The target was a KEOPS complex subunit from Candidatus Bathyarchaeota.

Target sequence: MEAKITLEYRDSKTADAVVNAVSPDNFKTPAELFIKTTRKNHSVLTEIKTEGKLSTLIATIDDLLFCISTAEQVLRTVNRNRLEQH

Starting minibinder sequence: QNPAYYFGLSPKEKQAMLERGLSKQVSDPKLKALVKEKVKEEMKKNAEEPPFQLKEGDKVKHRGNLLGQEADVYESKNEKIIIAPNRSITIKKN

Predicted complex (target, then binder):
């Protein structure tokens, strides 16, 4: 089984920030689970491949999107505060 | 059940990952403190209302939520596609 998650952002700086926010230094994923998150231009692409159950794939996507949502909301807040400094 | 299959990370480890990566985007100590506070706040919100939910529906098409946006969900025997503005998920169930 495999999944592709595509997220489009306004600019490459935002896309890079998202990738950095959801890329841990140490993966502890099961051996049968492949996950890769990359940026291309303004897009963030996550590819997930597993030979396990669909429920494992869905839980992995849920976990990723939990982190993505957190990162997006934090970036929105930080960007507002930068603009206020002017 | 353990929902941590994406990274194999505990909630505390996920929080540290997010704080570290997002703090690199700012140099001002006040903004770094804001990042730390906001990560905690948003993780709590997402735990209470998960940002990815699919409603039960027809096998061909139904509605869902993807990162706070209404999404169309298309499902066949071997494939599921979730589409919202500026984001998509494709699942191949081989």
């Amino acid at each position: 089984m495999e999944a592709k998650i595509t997220l489009e952002y306004r600019d490459s700086k935002t896309a890079d920030a998202v990738v950095n926010a959801v890329s841990p230094d140490n993966f502890k994923t099961p051996a049968e689970l492949f996950i890769k998150t990359t940026r291309k231009n303004h897009s963030v692409l996550t590819e997930i491949k597993t030979e396990g159950k669909l429920s494992t794939l869905i839980a992995t996507i849920d976990d990723l999107l939990f982190c993505i949502s957190t990162a997006e909301q934090v970036l929105r807040t930080v960007n507002r505060n930068r603009l206020e400094q002017h | 059940q353990n929902p941590a299959y994406y990274f194999g990370l505990s909630p505390k480890e996920k929080q540290a990952m997010l704080e570290r990566g997002l703090s690199k985007q700012v140099s001002d100590p006040k903004l770094k403190a804001l990042v730390k506070e906001k990560v905690k706040e948003e993780m709590k919100k997402n735990a209470e209302e998960p940002p990815f939910q699919l409603k039960e529906g027809d096998k061909v098409k139904h509605r869902g939520n993807l990162l706070g946006q209404e999404a169309d969900v298309y499902e066949s025997k071997n494939e599921k596609i979730i589409i919202a503005p500026n984001r998509s998920i494709t699942i191949k169930k081989n």

All structures and effects on binding described here were predicted by computation, and none was measured.

L34T, in the binder's second helix, ranked about the same as the starting sequence. Leu34 had rested against target Thr77 and Asn81, which the shorter threonine only grazed, while binder Met17 gained a contact with target Ala21. The leucine's packing apparently contributed little, or was easily offset. The substitution was not kept.

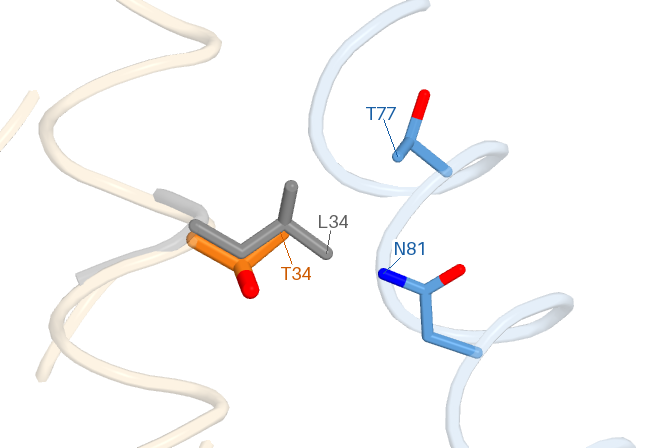
L34T beside target Thr77 and Asn81, with the old side chain in gray, the new one in orange and target residues in blue. Throughout, dashed lines are the polar contacts of just the one model drawn; a bond that most other predictions lack is treated as absent in the text.

N86G ranked better and became the parent sequence. This position, in the loop leading into the binder's fifth strand, made a backbone hydrogen bond to target Glu8 both before and after. Elsewhere, binder Val39 lost its contact with target Val74. The contacts did not explain the gain, although glycine's conformational freedom may have let the loop pair with the target strand under less strain.

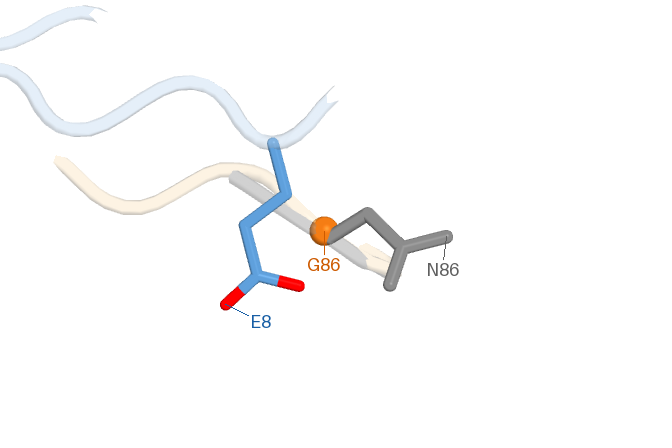
N86G next to target Glu8.

The design carrying Y6Q+F52R+L67F, all in binder loops, ranked worse. Tyr6 had touched target Thr60, whereas glutamine met Asp63. Phe52 had covered target Ile61, Asp62 and Leu65, but arginine hardly reached Asp62. Leu67 had lain against target Leu65, Ile68 and Ser69, and phenylalanine found no lasting partner. New contacts from binder Gln53 and Leu54 did not rescue the design. Reduced hydrophobic coverage of this target helix was a likely cause, though no single substitution could be blamed.

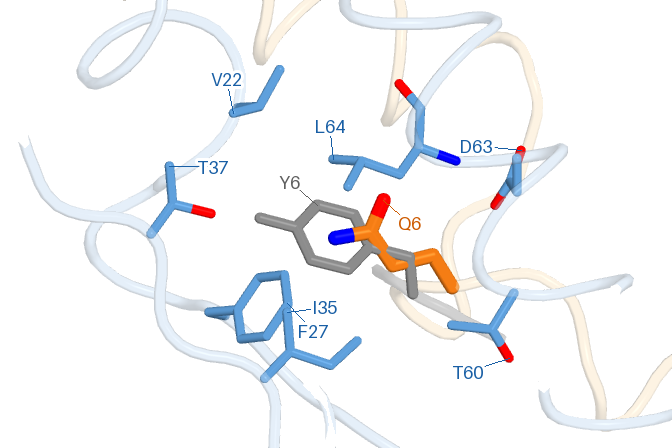
Y6Q among target residues including Ile35, Thr60, Asp63 and Leu64.

L9F+E42Q ranked better, and both substitutions were carried forward. In the loop before the binder's first helix, Leu9 had only brushed the target, while the larger phenylalanine settled against target Pro24 and Lys28. In the second helix, Gln42 kept the glutamate's contacts with target Thr70 and Gln73 without its charge. Binder Val39 also regained target Val74, and binder Leu67 reached target Leu7. Aromatic rings pack well on proline and the aliphatic part of lysine, which may have helped, but the two effects were not separated.

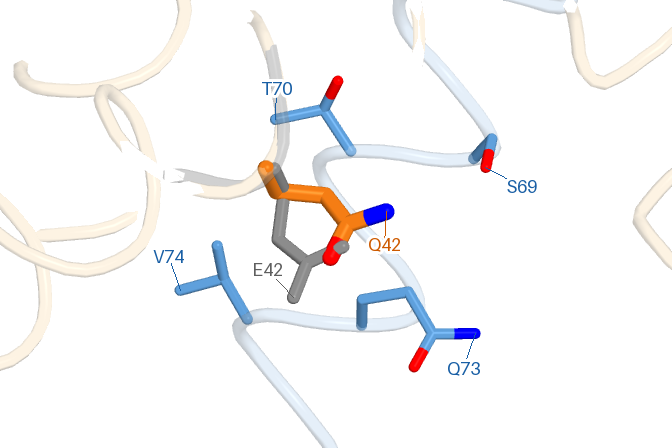
E42Q with target Ser69, Thr70, Gln73 and Val74.

With L31A+L34E+L66V, the design ranked worse. In the binder's second helix, Ala31 gave up the leucine's faint contacts near target Arg82, while Glu34 traded target Thr77 for Val78 and added a hydrogen bond to Asn81. At binder loop position 66, valine no longer reached target Leu65. Binder Val35 lost target Val74, and hydrogen bonds from binder Gln25 and Asn46 to target Arg82 and Phe66, respectively, disappeared. Together these losses probably outweighed the new polar contact.

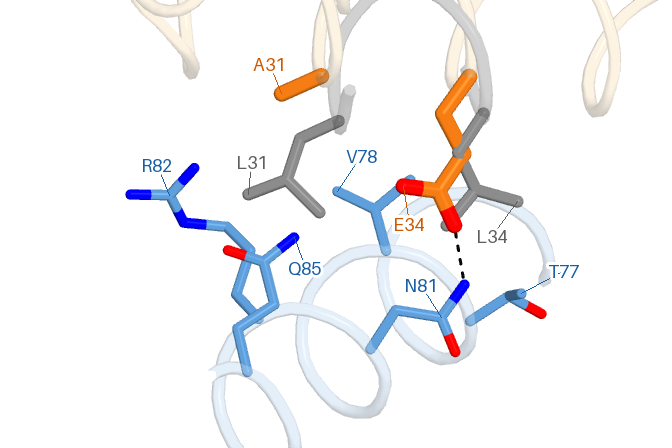
L34E and L31A facing target Thr77, Val78, Asn81, Arg82 and Gln85.

V60I, in the binder's second strand, ranked better and joined the parent sequence. Neither valine nor isoleucine held a consistent contact with the target. Elsewhere, binder Arg20 formed a salt bridge with target Asp25, binder Lys93 met target Leu54, and binder Tyr6 lost a hydrogen bond to target Thr37. The benefit seemed indirect, perhaps because the extra carbon adjusted packing within the binder.

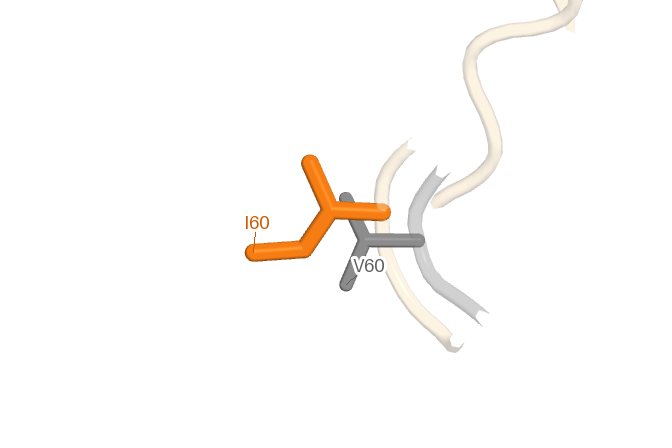
V60I, with no target residue near enough to be drawn.

R20K+Q53L ranked far worse. Arg20, in the binder's first helix, had paired with target Asp25, but lysine scarcely touched it despite keeping the charge. In the first strand, Gln53 had made no stable contact, and leucine only skimmed target Asp62. Binder Leu54 gained target Ile58, and binder Lys92 formed a salt bridge with target Glu2. Losing arginine's reach and broad hydrogen-bonding group may have mattered, but the paired change left the cause open.

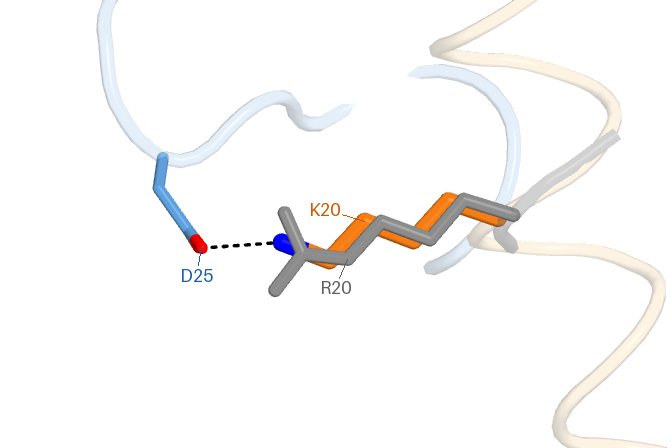
R20K opposite target Asp25.

Q25S also ranked far worse than the parent sequence. From the binder's first helix, Gln25 had packed against target Ala17, whereas serine made only marginal contact with Ala17, Leu75 and Arg82. The salt bridge from binder Arg20 to target Asp25 went too, although binder Phe7 gained target Val22 and Pro24. Serine was probably too short to support this part of the helix against the target.

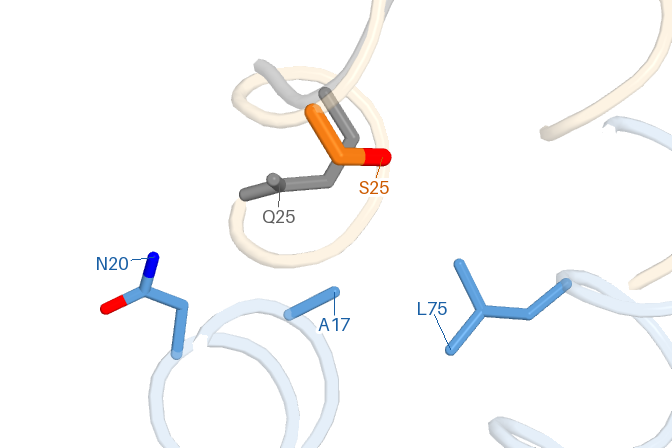
Q25S near target Ala17, Asn20 and Leu75.

E49M, in the loop after the binder's second helix, produced a design that ranked worse. Neither side chain engaged the target steadily, and the only contact lost was between binder Leu67 and target Leu7. This offered little explanation, though replacing a charge with a hydrophobic group may have suited the loop poorly.

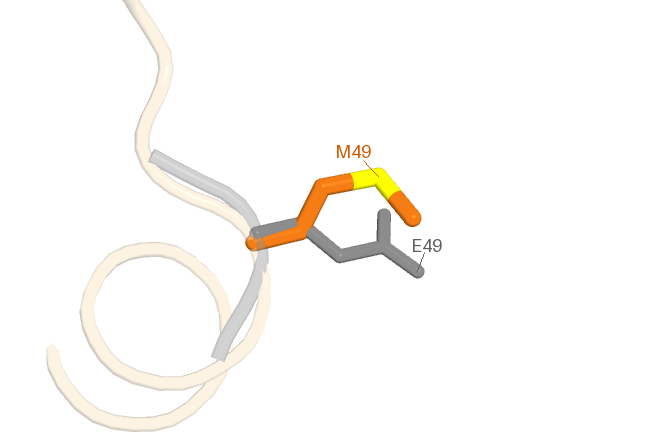
E49M, with no target residue within drawing distance.

Y5W, near the binder's amino terminus, ranked far worse. Tyr5 had sat in a loop without a regular target partner, and tryptophan made just glancing contact with target Thr29, Leu33 and Asp63. The contacts did not account for so large a drop. Possibly the bulkier ring disturbed the loop without finding a pocket to fill.

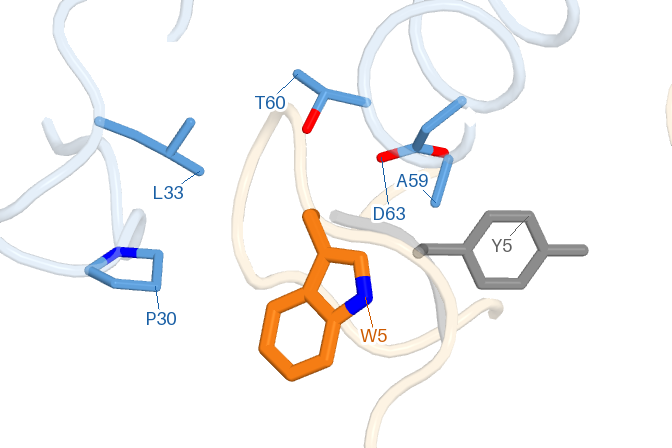
Y5W with target Pro30, Leu33, Ala59, Thr60 and Asp63, the old binder overlaid on the new pose.

In the binder's fifth strand, R87Y ranked far worse. Arg87 had leaned on target Leu7 and formed a salt bridge with Glu72. Tyrosine still touched both, but offered the glutamate a hydrogen bond from a neutral group. Binder Leu66 lost target Leu65, and binder Leu67 lost target Leu7 and Ile68, while binder Ala47 gained target Phe66. Both the missing charge pair and the loosened leucine loop plausibly contributed.

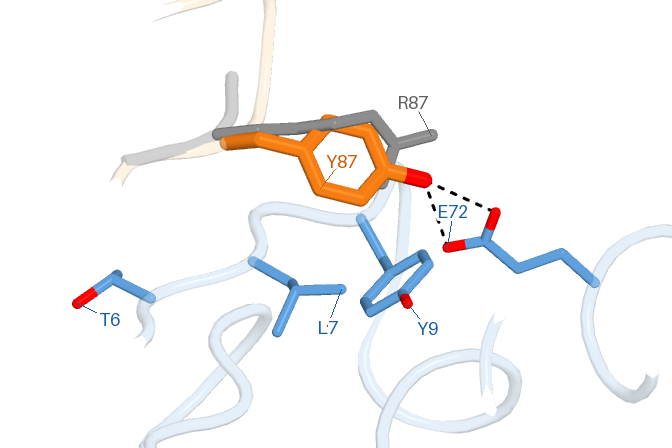
R87Y alongside target Thr6, Leu7, Tyr9 and Glu72.

Combining Q25S+E49M gave a design that ranked far worse. In the binder's first helix, Ser25 again failed to reproduce the glutamine's packing on target Ala17, and loop position 49 still had no stable partner. Binder Arg20, Leu67 and Lys93 lost their contacts with target Asp25, Leu7 and Leu54, respectively, while binder Leu34 gained target Val78. Each substitution had been unfavorable alone, and Q25S seemed sufficient to explain a drop of this size.

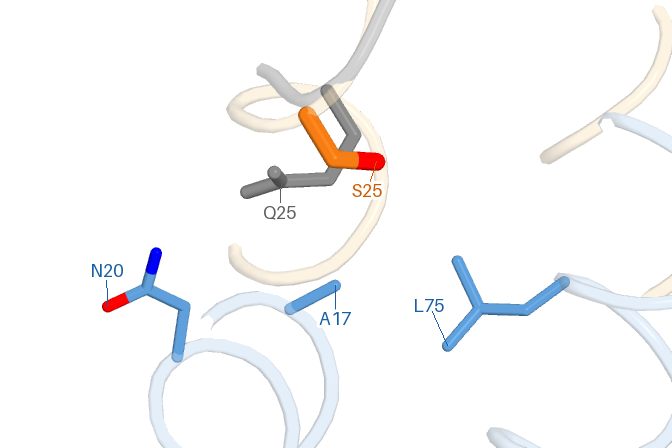
Q25S in the double substitution, with target Ala17, Asn20 and Leu75.

K14R+V35S+L66A ranked far worse. In the binder's first helix, Arg14 preserved the lysine's salt bridge to target Asp63 but not its packing against Cys67. In the second helix, Ser35 hardly reached target Val74, on which valine had rested, and loop residue Ala66 fell short of target Leu65. Other losses included the salt bridge from binder Arg20 to target Asp25, although binder Leu54 gained contacts around target Ile61. Nonpolar packing thinned at every substituted site, which likely hurt, but the individual costs were unknown.

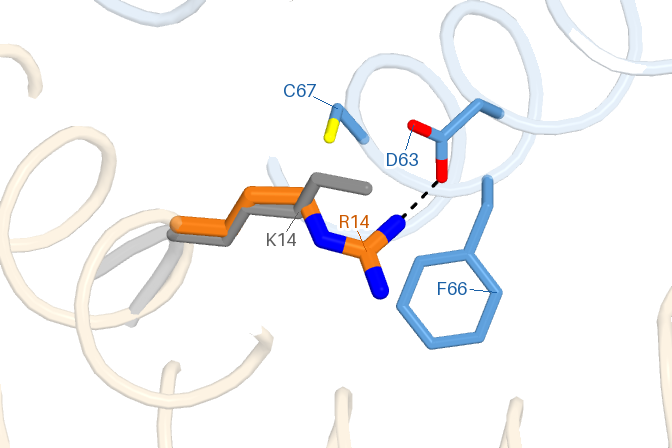
K14R against target Asp63, Phe66 and Cys67.

The I89E design ranked worse, and its pose shifted. Ile89, in the binder's fifth strand, had nestled against target Ile5 and Ile61, whereas glutamate merely grazed Thr6. Binder Phe52 came away from target Ile61 and Asp62, and binder Asn46 lost its hydrogen bond to target Ser69, while binder Phe7, Ala47 and Leu54 made new contacts. The hydrophobic patch between the target's strand and helix appeared to be a poor place for a carboxylate, which is costly to remove from water.

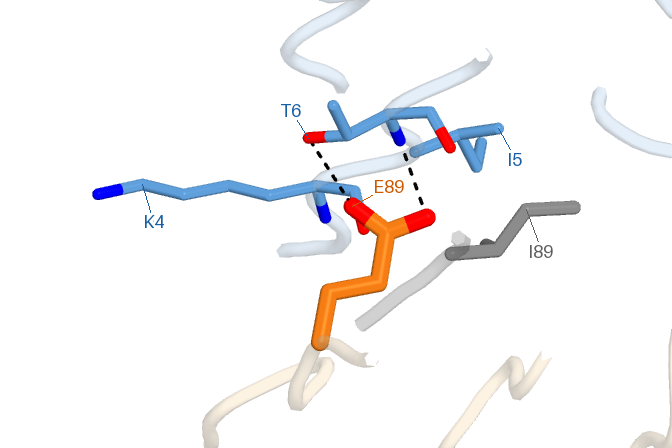
I89E beside target Lys4, Ile5 and Thr6, the old binder overlaid on the new pose.

E13Q, in the binder's first helix, ranked worse. Glu13 had formed a salt bridge with target Lys28, and glutamine kept no dependable contact. Binder Leu67 also lost target Leu7. Since glutamate and glutamine are nearly the same size, the result suggested that the negative charge itself was useful here.

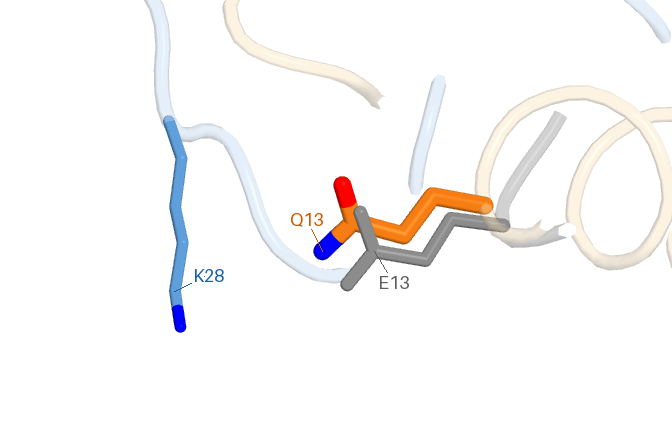
E13Q opposite target Lys28.

L22A ranked far worse. Leu22 had projected from the binder's first helix into a nonpolar pocket lined by target Ala21, Ala71, Val74 and Leu75. Alanine only brushed Ala21 and Val74, and a new contact between binder Lys38 and target Gln73 did not compensate. The truncation probably left unfilled space where leucine had bridged two target helices.

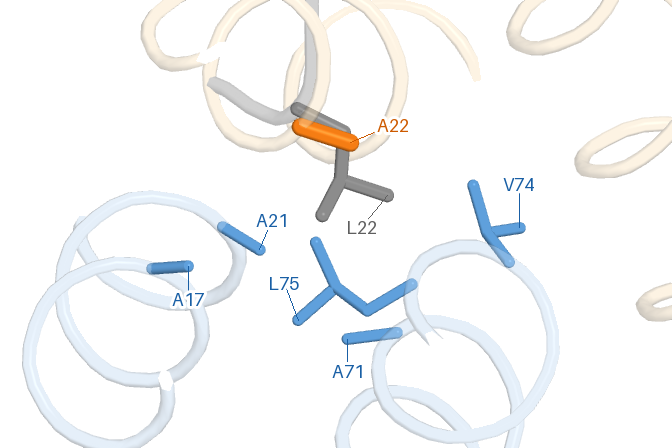
L22A surrounded by target Ala17, Ala21, Ala71, Val74 and Leu75.

Q53L+L54K+I83S ranked better and became the parent sequence. In the binder's first strand, where Gln53 had lacked a steady partner, Leu53 lay against target Ile58, Ile61 and Asp62, with a backbone hydrogen bond to Asp62. Neighboring position 54 and fourth-strand position 83 had no persistent target contact before or after. Binder Pro51 moved from target Phe66 to Asp62, and binder Met17 from target Cys67 to Ala21. Leu53 had hardly engaged the target when paired with R20K, so its new polar companions may have helped reposition the strand. The gain could be credited only to the combination.

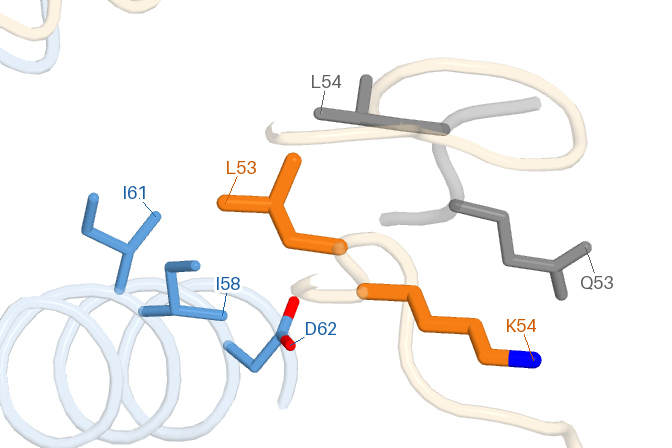
Q53L and L54K with target Ile58, Ile61 and Asp62, the old binder overlaid on the new pose.

Against this parent sequence, L67K ranked worse. Binder loop residue Leu67 had covered target Leu65, Ile68 and Ser69, and lysine exchanged that packing for a salt bridge with Glu72. Binder Met43 and Arg87 gained contacts, but binder Asn46, Pro51 and Leu53 lost theirs with target Ser69, Asp62 and Ile58, respectively. The new charge pair seemed a poor trade for nonpolar coverage. Phenylalanine had also lost this patch in an earlier combination, suggesting that shape mattered as well as hydrophobicity.

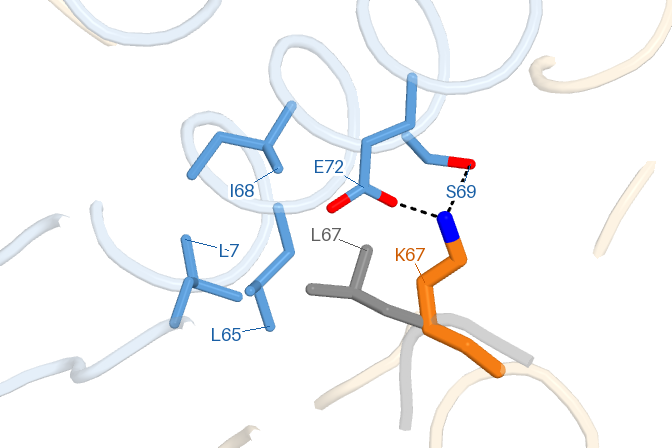
L67K near target Leu7, Leu65, Ile68, Ser69 and Glu72.

The best design overall carried L9F+E42Q+Q53L+L54K+V60I+I83S+N86G. It ranked far better than the starting sequence, and its interface was predicted with confidence.

Final sequence: QNPAYYFGFSPKEKQAMLERGLSKQVSDPKLKALVKEKVKEQMKKNAEEPPFLKKEGDKIKHRGNLLGQEADVYESKNEKIISAPGRSITIKKN

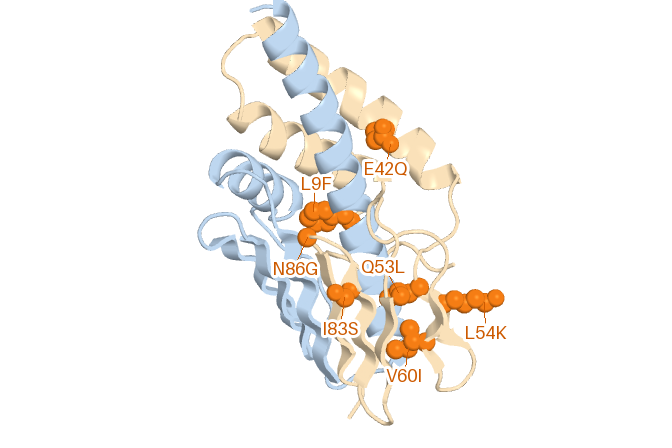
The whole final complex, with the target in pale blue, the binder in pale orange and side chains that differ from the start as orange spheres.

The predictions favored a binder that covered the target's helices with well-fitted nonpolar side chains and paired with the edge of its sheet. Binder Gly86, Ser88, Thr90 and Lys92 made backbone hydrogen bonds to target Glu8, Thr6, Lys4 and Glu2. Single substitutions supported leucine at binder position 22 for the pocket around target Ala21 and Val74, isoleucine at 89 for target Ile5 and Ile61, and leucine at 67 for target Leu65 and Ile68. They also supported glutamine at 25, glycine at 86 and isoleucine at 60, which in the final model reached target Leu54 and Ile58. Aromatic residues at binder positions 6, 9 and 52 and aliphatic ones at 35, 53 and 66 extended the packing, although they were varied only in combinations.

Around that packing, the predictions favored complementary charges, with binder Glu13 facing target Lys28 and binder Arg87 facing target Glu72. The final model also retained the salt bridge from binder Lys14 to target Asp63 and hydrogen bonds from binder Asn46 to target Ser69 and Thr70. The case for binder Arg20 was less certain, since its salt bridge was absent from that model. For predicted binding, the changes to avoid were shortening binder residues 22 or 25, placing a charge at 67 or 89, neutralizing 13 or 87, and adding hydrophobic groups that found little to pack against, as with tryptophan at 5 or methionine at 49.